# A nanobody against a Comamonadaceae SMI1/KNR4 family protein

An aspartate on one of the target's helices stood out at this site, because its salt-bridge partner came from the nanobody's framework instead of a binding loop. The target was an SMI1/KNR4 family protein from Comamonadaceae, possibly a single domain of it. Nothing was measured in the laboratory: every structure and outcome was computed.

Target sequence: MPFDVDDRFIDAAESDLQTRFPSTYRAAMRKRNGGAVSTPDDDWEIHPVADSSDRKRLARTLSSVVSETLVARDWPGFPQGAVAIANNGAGDLLVFMPKGEDLGAEVFAWRHDSQELDQIAADFSALS

Starting nanobody: EVQLVESGGGLVQAGGSLRLSCVASGIKYGFLYGAWYRQPPGNERDWVATIVNSIPDYADSVKGRFTVSRDNAKNTLYLQMNSLEPEDTATYYCWDIYRDIWGQGTLVTVSS

The two are predicted to dock like this:
């Protein structure tokens, strides 16, 4: 079961990614920092926000939205400015796409092998 | 192969300052999660400071005197140590928490 997370760690993740998360994503992550969601076609593991408030929380959140996004930026065809918020364990990612200086609220699935990018939800709160 | 190399240690008089550096080779993206530990002579290794994303945290004994920071463009973790006291004498180690790799250590000796 994922823990909650303080806003200060979400703020730090935004700072490291030089962007601002959608409000529905921030609200969801504050209450449940990680976990799994399902879409009609797949199951996804949500990348947590790194939480250094104690050693156990940090150990559980090392593969964070920041770290996974930075790694994904080296992958062929990963969309410029995208933030990787979940993975399916097969190389595909759920992402937010840039919208001005911030991120748009829409959730897209990026398929690593075809490099297709498909909107799958209007915002994070629409994921189960 | 990833290696961490600390530098900047040495002999300093009490009240003085030192800046330690830890350069990571063979990595991308710098220090995602970094820490400093120290091992005083004849003692166990003690936590000094951690930085996760942009959030530093410190042991009570060093708060207000030490500052941890990083420069991801240079793959470098820093520890600025001010108002040094003889009890700060130790070998200082950096730790890449994300990759679970330690440096070799750099000796800091604070004389009275």

Numbering runs sequentially along each chain, not by an antibody scheme. The aspartate was the target's Asp16, paired with binder Arg70. Every substitution was made in the binder, on the working design, meaning the best one up to that step.

## The helix from Ser67 to Asp74

Step 1 put histidine in place of Tyr29 and tryptophan in place of Tyr98, and predicted binding surpassed that of the starting design. In CDR1, Tyr29 had lain against the target's Leu70, Val71 and Asp74. His29 kept the Leu70 contact and a hydrogen bond to Asp74, and added one to the Leu70 backbone. In CDR3, Trp98 retained the target's Ser67 and took over Val71, a good match for its broad ring.

Binder Leu32 also gained the target's Leu70 and binder Ile97 its Leu62, while binder Lys28 lost a salt bridge to Asp74. Neither substitution could be credited alone, and both were carried forward.

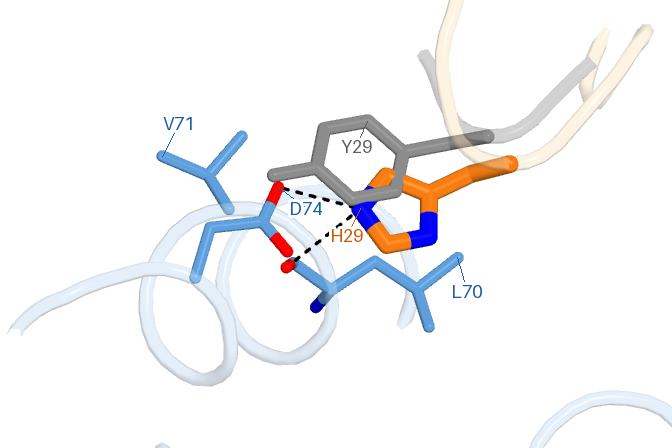
Histidine in place of Tyr29 beside target Leu70, Val71 and Asp74, with the old side chain gray, the new one orange and target residues blue. These views use one predicted model apiece and draw its polar contacts as dashes; a bond that most other predictions lack is treated as absent in the text.

Step 2 introduced tyrosine in place of both Val52 and Trp98, and the computed verdict was severe impairment. Val52, in CDR2, had rested against the target's Ser52 and Leu58. The variant could not be placed reliably, so its contacts were unknown. A ring may have crowded the valine's space, or the smaller residue at 98 may have uncovered target Val71.

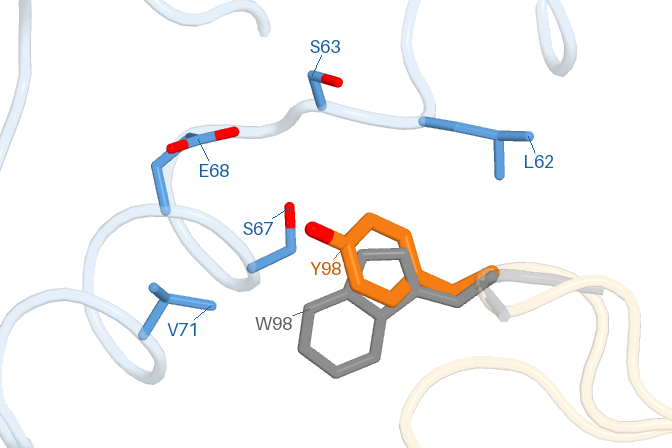
Tyrosine in place of Trp98, near target Ser67 and Val71.

## The Leu62 loop and its neighbours

With phenylalanine in place of Tyr33 and arginine in place of Ile97, the step 3 variant was expected to bind far less tightly than the working design. Tyr33, in CDR1, had touched the target's Ala50 and Leu62 and hydrogen-bonded to Ser64 and the Leu62 backbone. Ile97, in CDR3, had also met Leu62. No dependable complex emerged, and either the missing hydroxyl or the added charge could have been responsible.

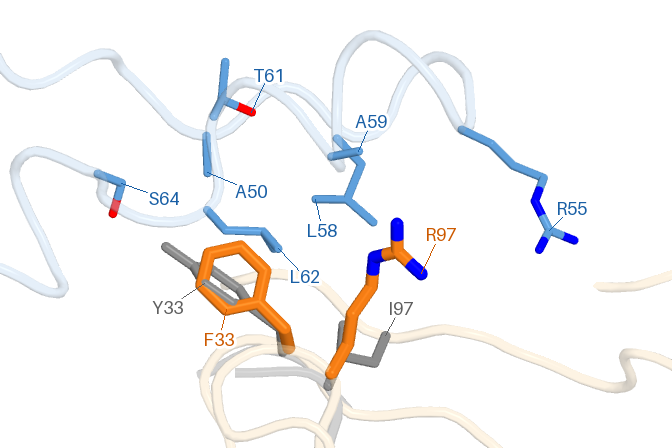
Phenylalanine in place of Tyr33 and arginine in place of Ile97, around target Ala50, Leu58, Leu62 and Ser64.

Step 4 tried arginine in place of Leu32, and all told the variant was predicted to bind much more weakly. This CDR1 leucine had nestled against the target's Val66, Ser67 and Leu70. The arginine's position was unresolved, but a long, charged side chain probably suited that largely nonpolar patch poorly.

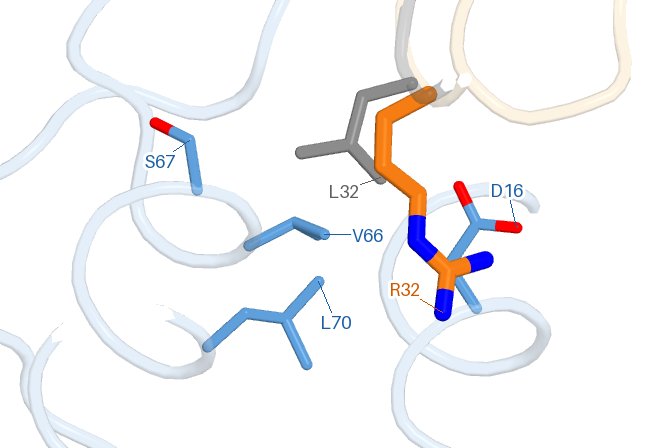
Arginine in place of Leu32, beside target Val66, Ser67 and Leu70.

In step 5, serine in place of Leu32 and aspartate in place of Val52 made the binder far inferior in predicted binding. The model found no convincing arrangement. Both substitutions removed hydrophobic surface, which had faced the target's Val66 and Leu70 in one case and Leu58 in the other.

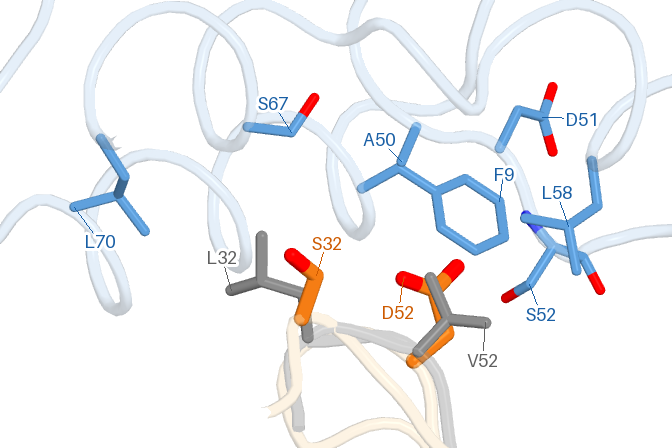
Serine in place of Leu32 and aspartate in place of Val52, laid onto the earlier design's pose near target Ser52, Leu58, Ser67 and Leu70.

Step 6 combined lysine in place of Leu32 with histidine in place of Tyr33, and modelled binding trailed the working design's badly. The binding mode was uncertain. Lysine brought charge to the same nonpolar patch, and histidine was probably too short to reproduce tyrosine's hydrogen bonds to the target loop.

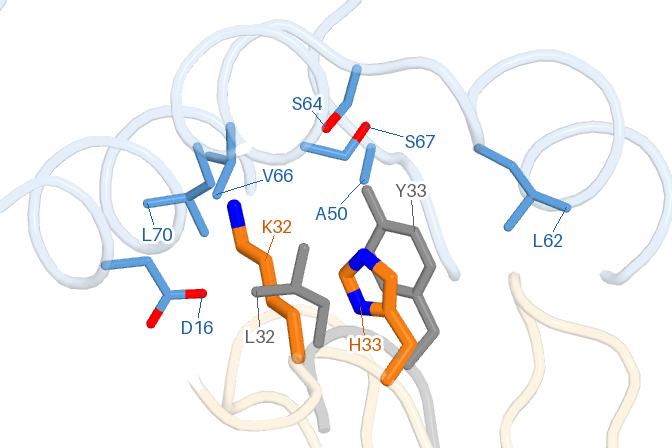
Lysine in place of Leu32 and histidine in place of Tyr33, laid onto the earlier design's pose near target Leu62, Ser64, Val66 and Leu70.

Step 7 introduced phenylalanine in place of Tyr33 alone, and the predicted verdict was severe impairment. Removing just the hydroxyl left the model unable to settle on a complex. This suggested that the bonds to the target's Ser64 and Leu62 backbone anchored the binder, and that this substitution was enough to account for step 3.

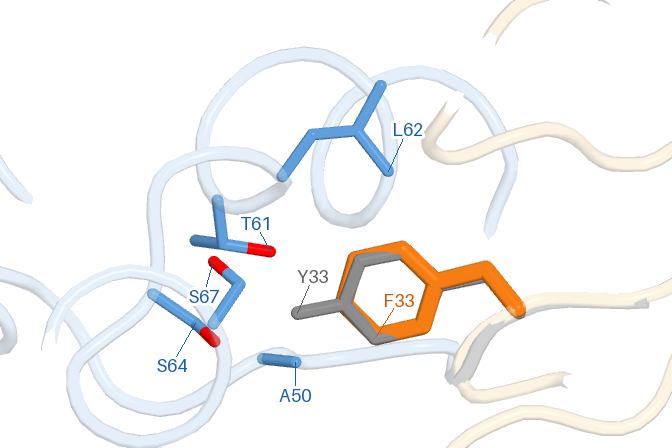
Phenylalanine in place of Tyr33, beside target Ala50, Leu62 and Ser64.

The step 8 variant, with leucine in place of Tyr33 and tyrosine in place of Val52, was expected to bind far less tightly. It had no trustworthy placement. Leucine offered the target loop neither ring nor hydroxyl, so the result said little about position 52.

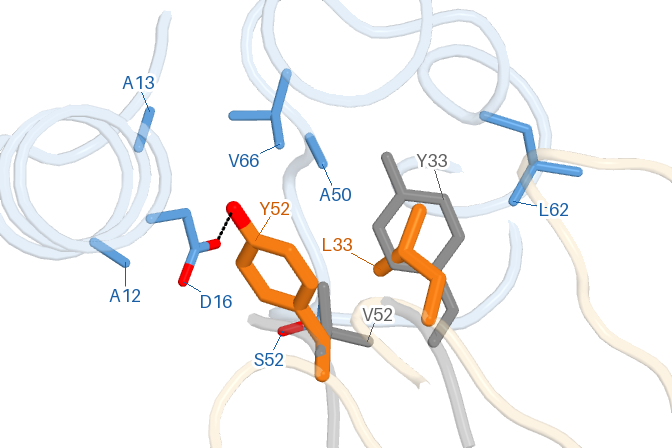
Leucine in place of Tyr33 and tyrosine in place of Val52, near target Ala50, Ser52 and Leu62.

## From the Ala12 helix across to CDR3

Step 9 put tryptophan in place of Asn53 and asparagine in place of Trp98, and the variant was computed to bind much more weakly. Asn53, in CDR2, had touched the target's Ala12 and Asp16. With no credible complex, excess bulk there could not be distinguished from loss of the ring over target Ser67 and Val71.

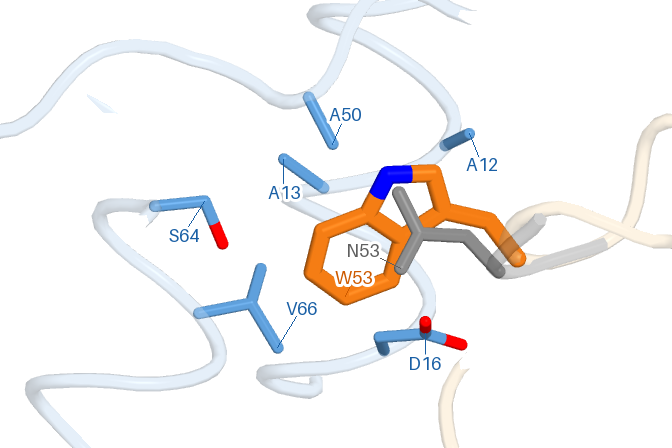
Tryptophan in place of Asn53, laid onto the earlier design's pose near target Ala12, Asp16 and Val66.

In step 10, phenylalanine in place of Tyr33 and valine in place of Ile97 left the binder far inferior in modelled binding. Its position was again undefined. Losing the hydroxyl had already been sufficient for that, so the shorter side chain beside target Leu62 could not be judged.

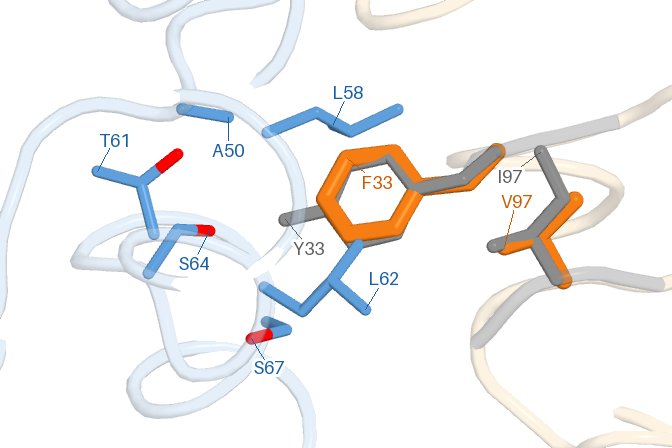
Phenylalanine in place of Tyr33 and valine in place of Ile97, near target Leu58, Leu62 and Ser64.

Step 11 tried histidine in place of Asn53, and predicted binding surpassed that of the working design. His53 kept the target's Ala12 and Asp16, reached Val66 and formed a hydrogen bond to Asp16. The ring apparently filled the space between the target's helices more fully. It was carried forward.

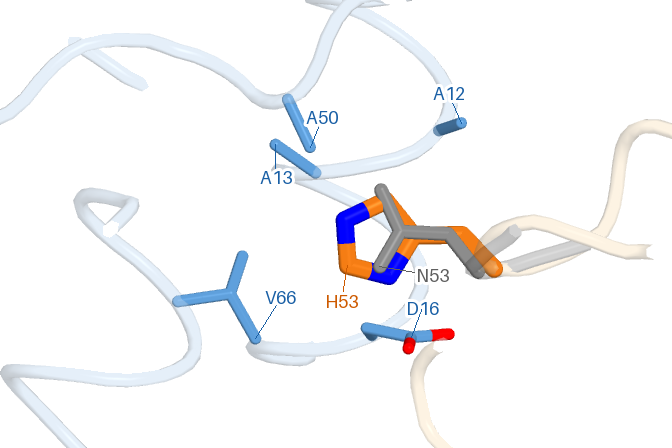
Histidine in place of Asn53, among target Ala12, Asp16 and Val66.

Step 12 introduced leucine in place of His53 and threonine in place of Ser54, and the computed verdict was improvement. Leu53 gave up the hydrogen bond but added the target's Ala13 to Ala12, Asp16 and Val66. Ser54 had only grazed target Ala12, and Thr54 brushed Ala12 and Ser15. Nonpolar fit at 53 seemed the likelier cause, although neither substitution was isolated. Both joined the working design.

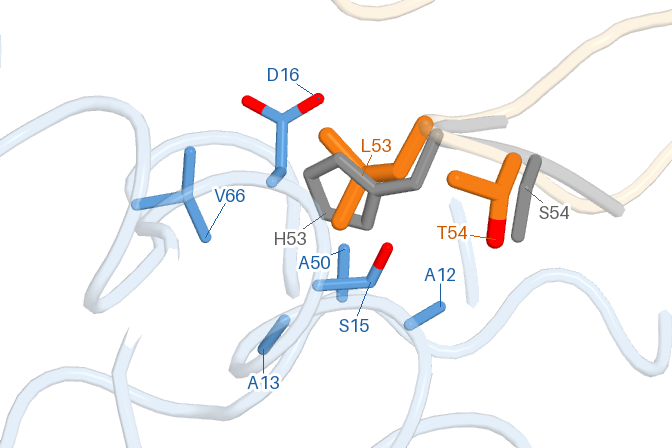
Leucine in place of His53 and threonine in place of Ser54, near target Ala12, Ala13, Ser15, Asp16 and Val66.

With tyrosine in place of Ile97, the step 13 variant was expected to bind less tightly. Tyr97 kept the target's Leu62 and added Leu58, so the contacts did not explain the decline.

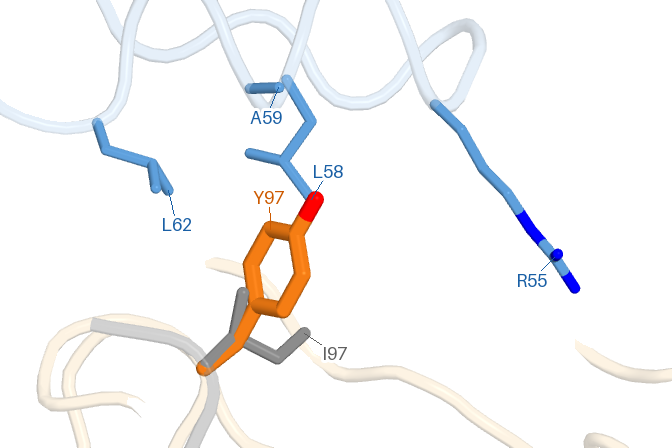
Tyrosine in place of Ile97, beside target Leu58 and Leu62.

Step 14 paired lysine in place of Ile55 with leucine in place of Ile97, and all told the variant was predicted to bind much more weakly. Ile55, in CDR2, had lain against the target's Arg8, Phe9 and Ala12. No reliable complex was obtained. Lysine may have been repelled by Arg8, though the altered shape at 97 could also have mattered.

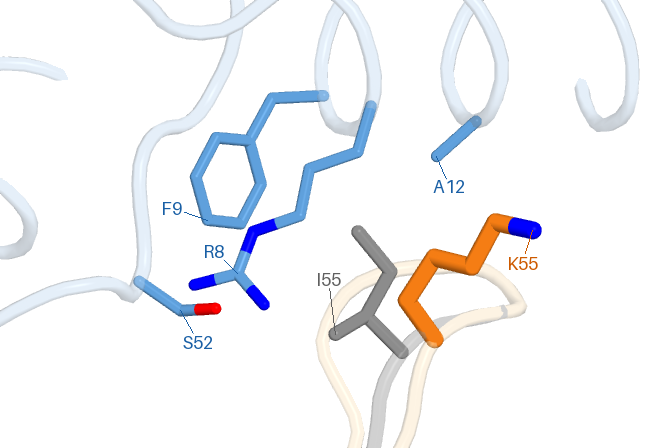
Lysine in place of Ile55, near target Arg8, Phe9 and Ala12.

In step 15, tryptophan in place of Tyr33 and methionine in place of Ile55 made the binder far inferior in predicted binding. The variant could not be positioned with confidence. Tryptophan's larger ring lacked the hydroxyl that seemed to hold the target loop, so methionine's own effect stayed unknown.

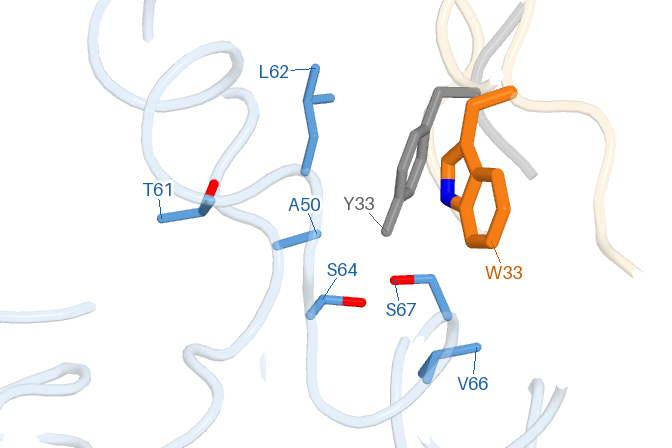
Tryptophan in place of Tyr33, laid onto the earlier design's pose near target Ala50, Leu62 and Ser64.

## The Asp74 edge and the flanking patches

Step 16 put tyrosine in place of Lys28, and modelled binding trailed that of the working design. This CDR1 lysine had only skimmed the target's Asp74, and tyrosine made no lasting contact. A positive charge near the aspartate may have helped even without a salt bridge.

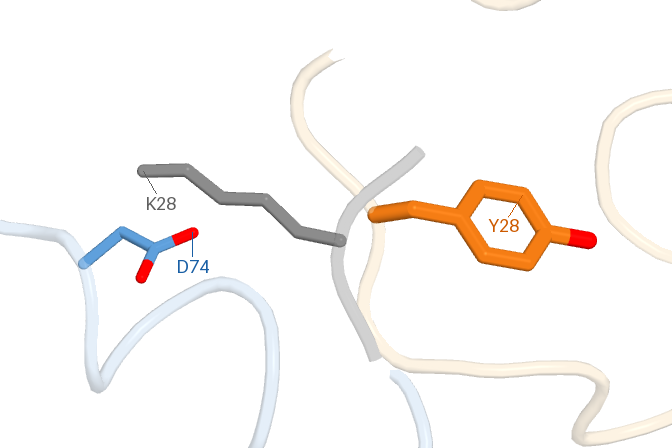
Tyrosine in place of Lys28, with target Asp74.

Step 17 introduced asparagine in place of His29 and leucine in place of Val52, and the predicted verdict was severe impairment. The complex was too uncertain to read. Asparagine may have missed histidine's bonds to target Leu70 and Asp74, or leucine may have been too large beside target Ser52 and Leu58.

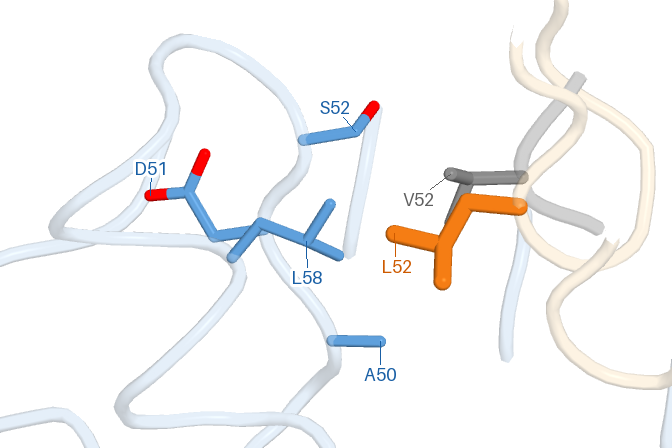
Leucine in place of Val52, near target Ser52 and Leu58.

The step 18 variant, with alanine in place of His29 and glutamine in place of Leu32, was expected to bind far less tightly. Ala29 lost the hydrogen bonds and only grazed the target's Leu70. Gln32 kept Leu70 but let go of target Val66 and Ser67. Binder Tyr33 picked up Ser67, which apparently did not make up for the looser hold on this helix.

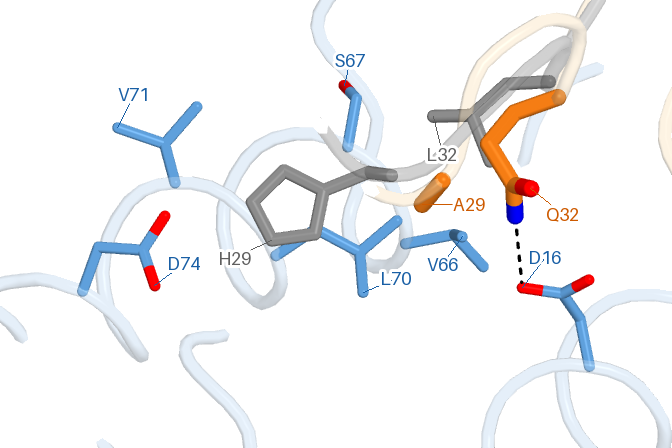
Alanine in place of His29 and glutamine in place of Leu32, along target Val66, Ser67, Leu70 and Asp74.

Step 19 tried arginine in place of Leu53 and asparagine in place of Ile55, and the variant was computed to bind much more weakly. No dependable placement was found. Although target Asp16 offered arginine an opposite charge, the pair probably sacrificed too much nonpolar contact with target Phe9, Ala12, Ala13 and Val66.

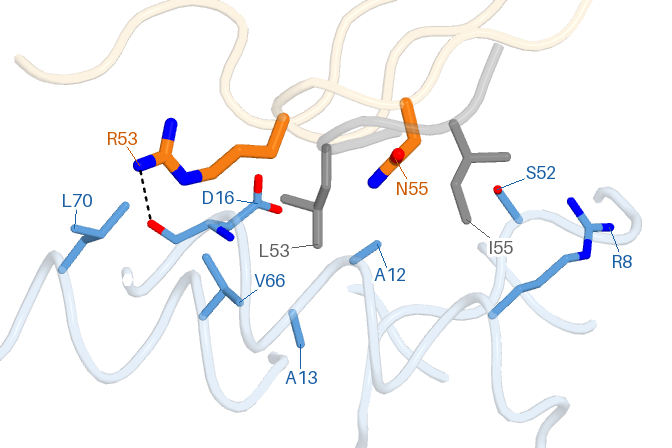
Arginine in place of Leu53 and asparagine in place of Ile55, near target Arg8, Ala12, Asp16 and Val66.

## What the target wants from a binder

The best design came from step 12 and differed from the start by His29, Leu53, Thr54 and Trp98. Its predicted binding was far better than the start's, and its interface was modelled with confidence.

Final nanobody: EVQLVESGGGLVQAGGSLRLSCVASGIKHGFLYGAWYRQPPGNERDWVATIVLTIPDYADSVKGRFTVSRDNAKNTLYLQMNSLEPEDTATYYCWDIWRDIWGQGTLVTVSS

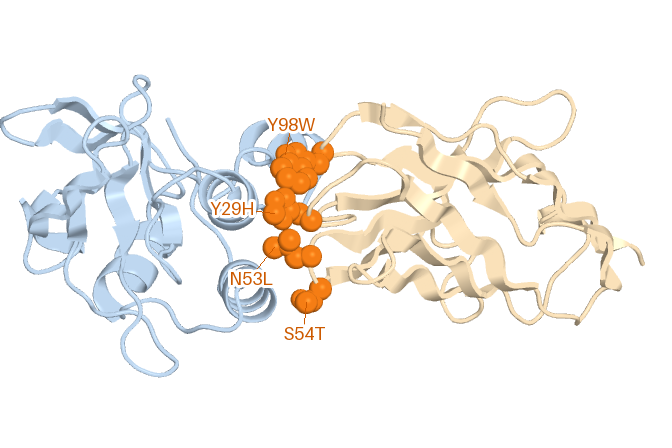
The whole final complex, with the target pale blue, the binder pale orange and side chains that differ from the start as orange spheres.

The predictions favored a largely hydrophobic interface secured by well-placed polar groups. The clearest preferences were binder Tyr33, with its hydroxyl at the target's Leu62–Ser64 loop, and binder Leu32 against target Val66 and Leu70. Binder position 53 did best with a medium-sized, uncharged side chain between target Ala12 and Val66. Single substitutions also favored keeping binder Ile97 by target Leu62 and binder Lys28 near target Asp74.

Support was less direct for residues changed only in pairs: binder His29 bonding to target Leu70 and Asp74, Trp98 covering target Val71, compact Val52 by target Leu58, and nonpolar Ile55 by target Phe9. Binder Arg70 kept its salt bridge to target Asp16 but was never varied. The predictions argued against removing the hydroxyl at binder position 33, putting charged or polar side chains at 32, or adding a tyrosine ring at 28 or 97.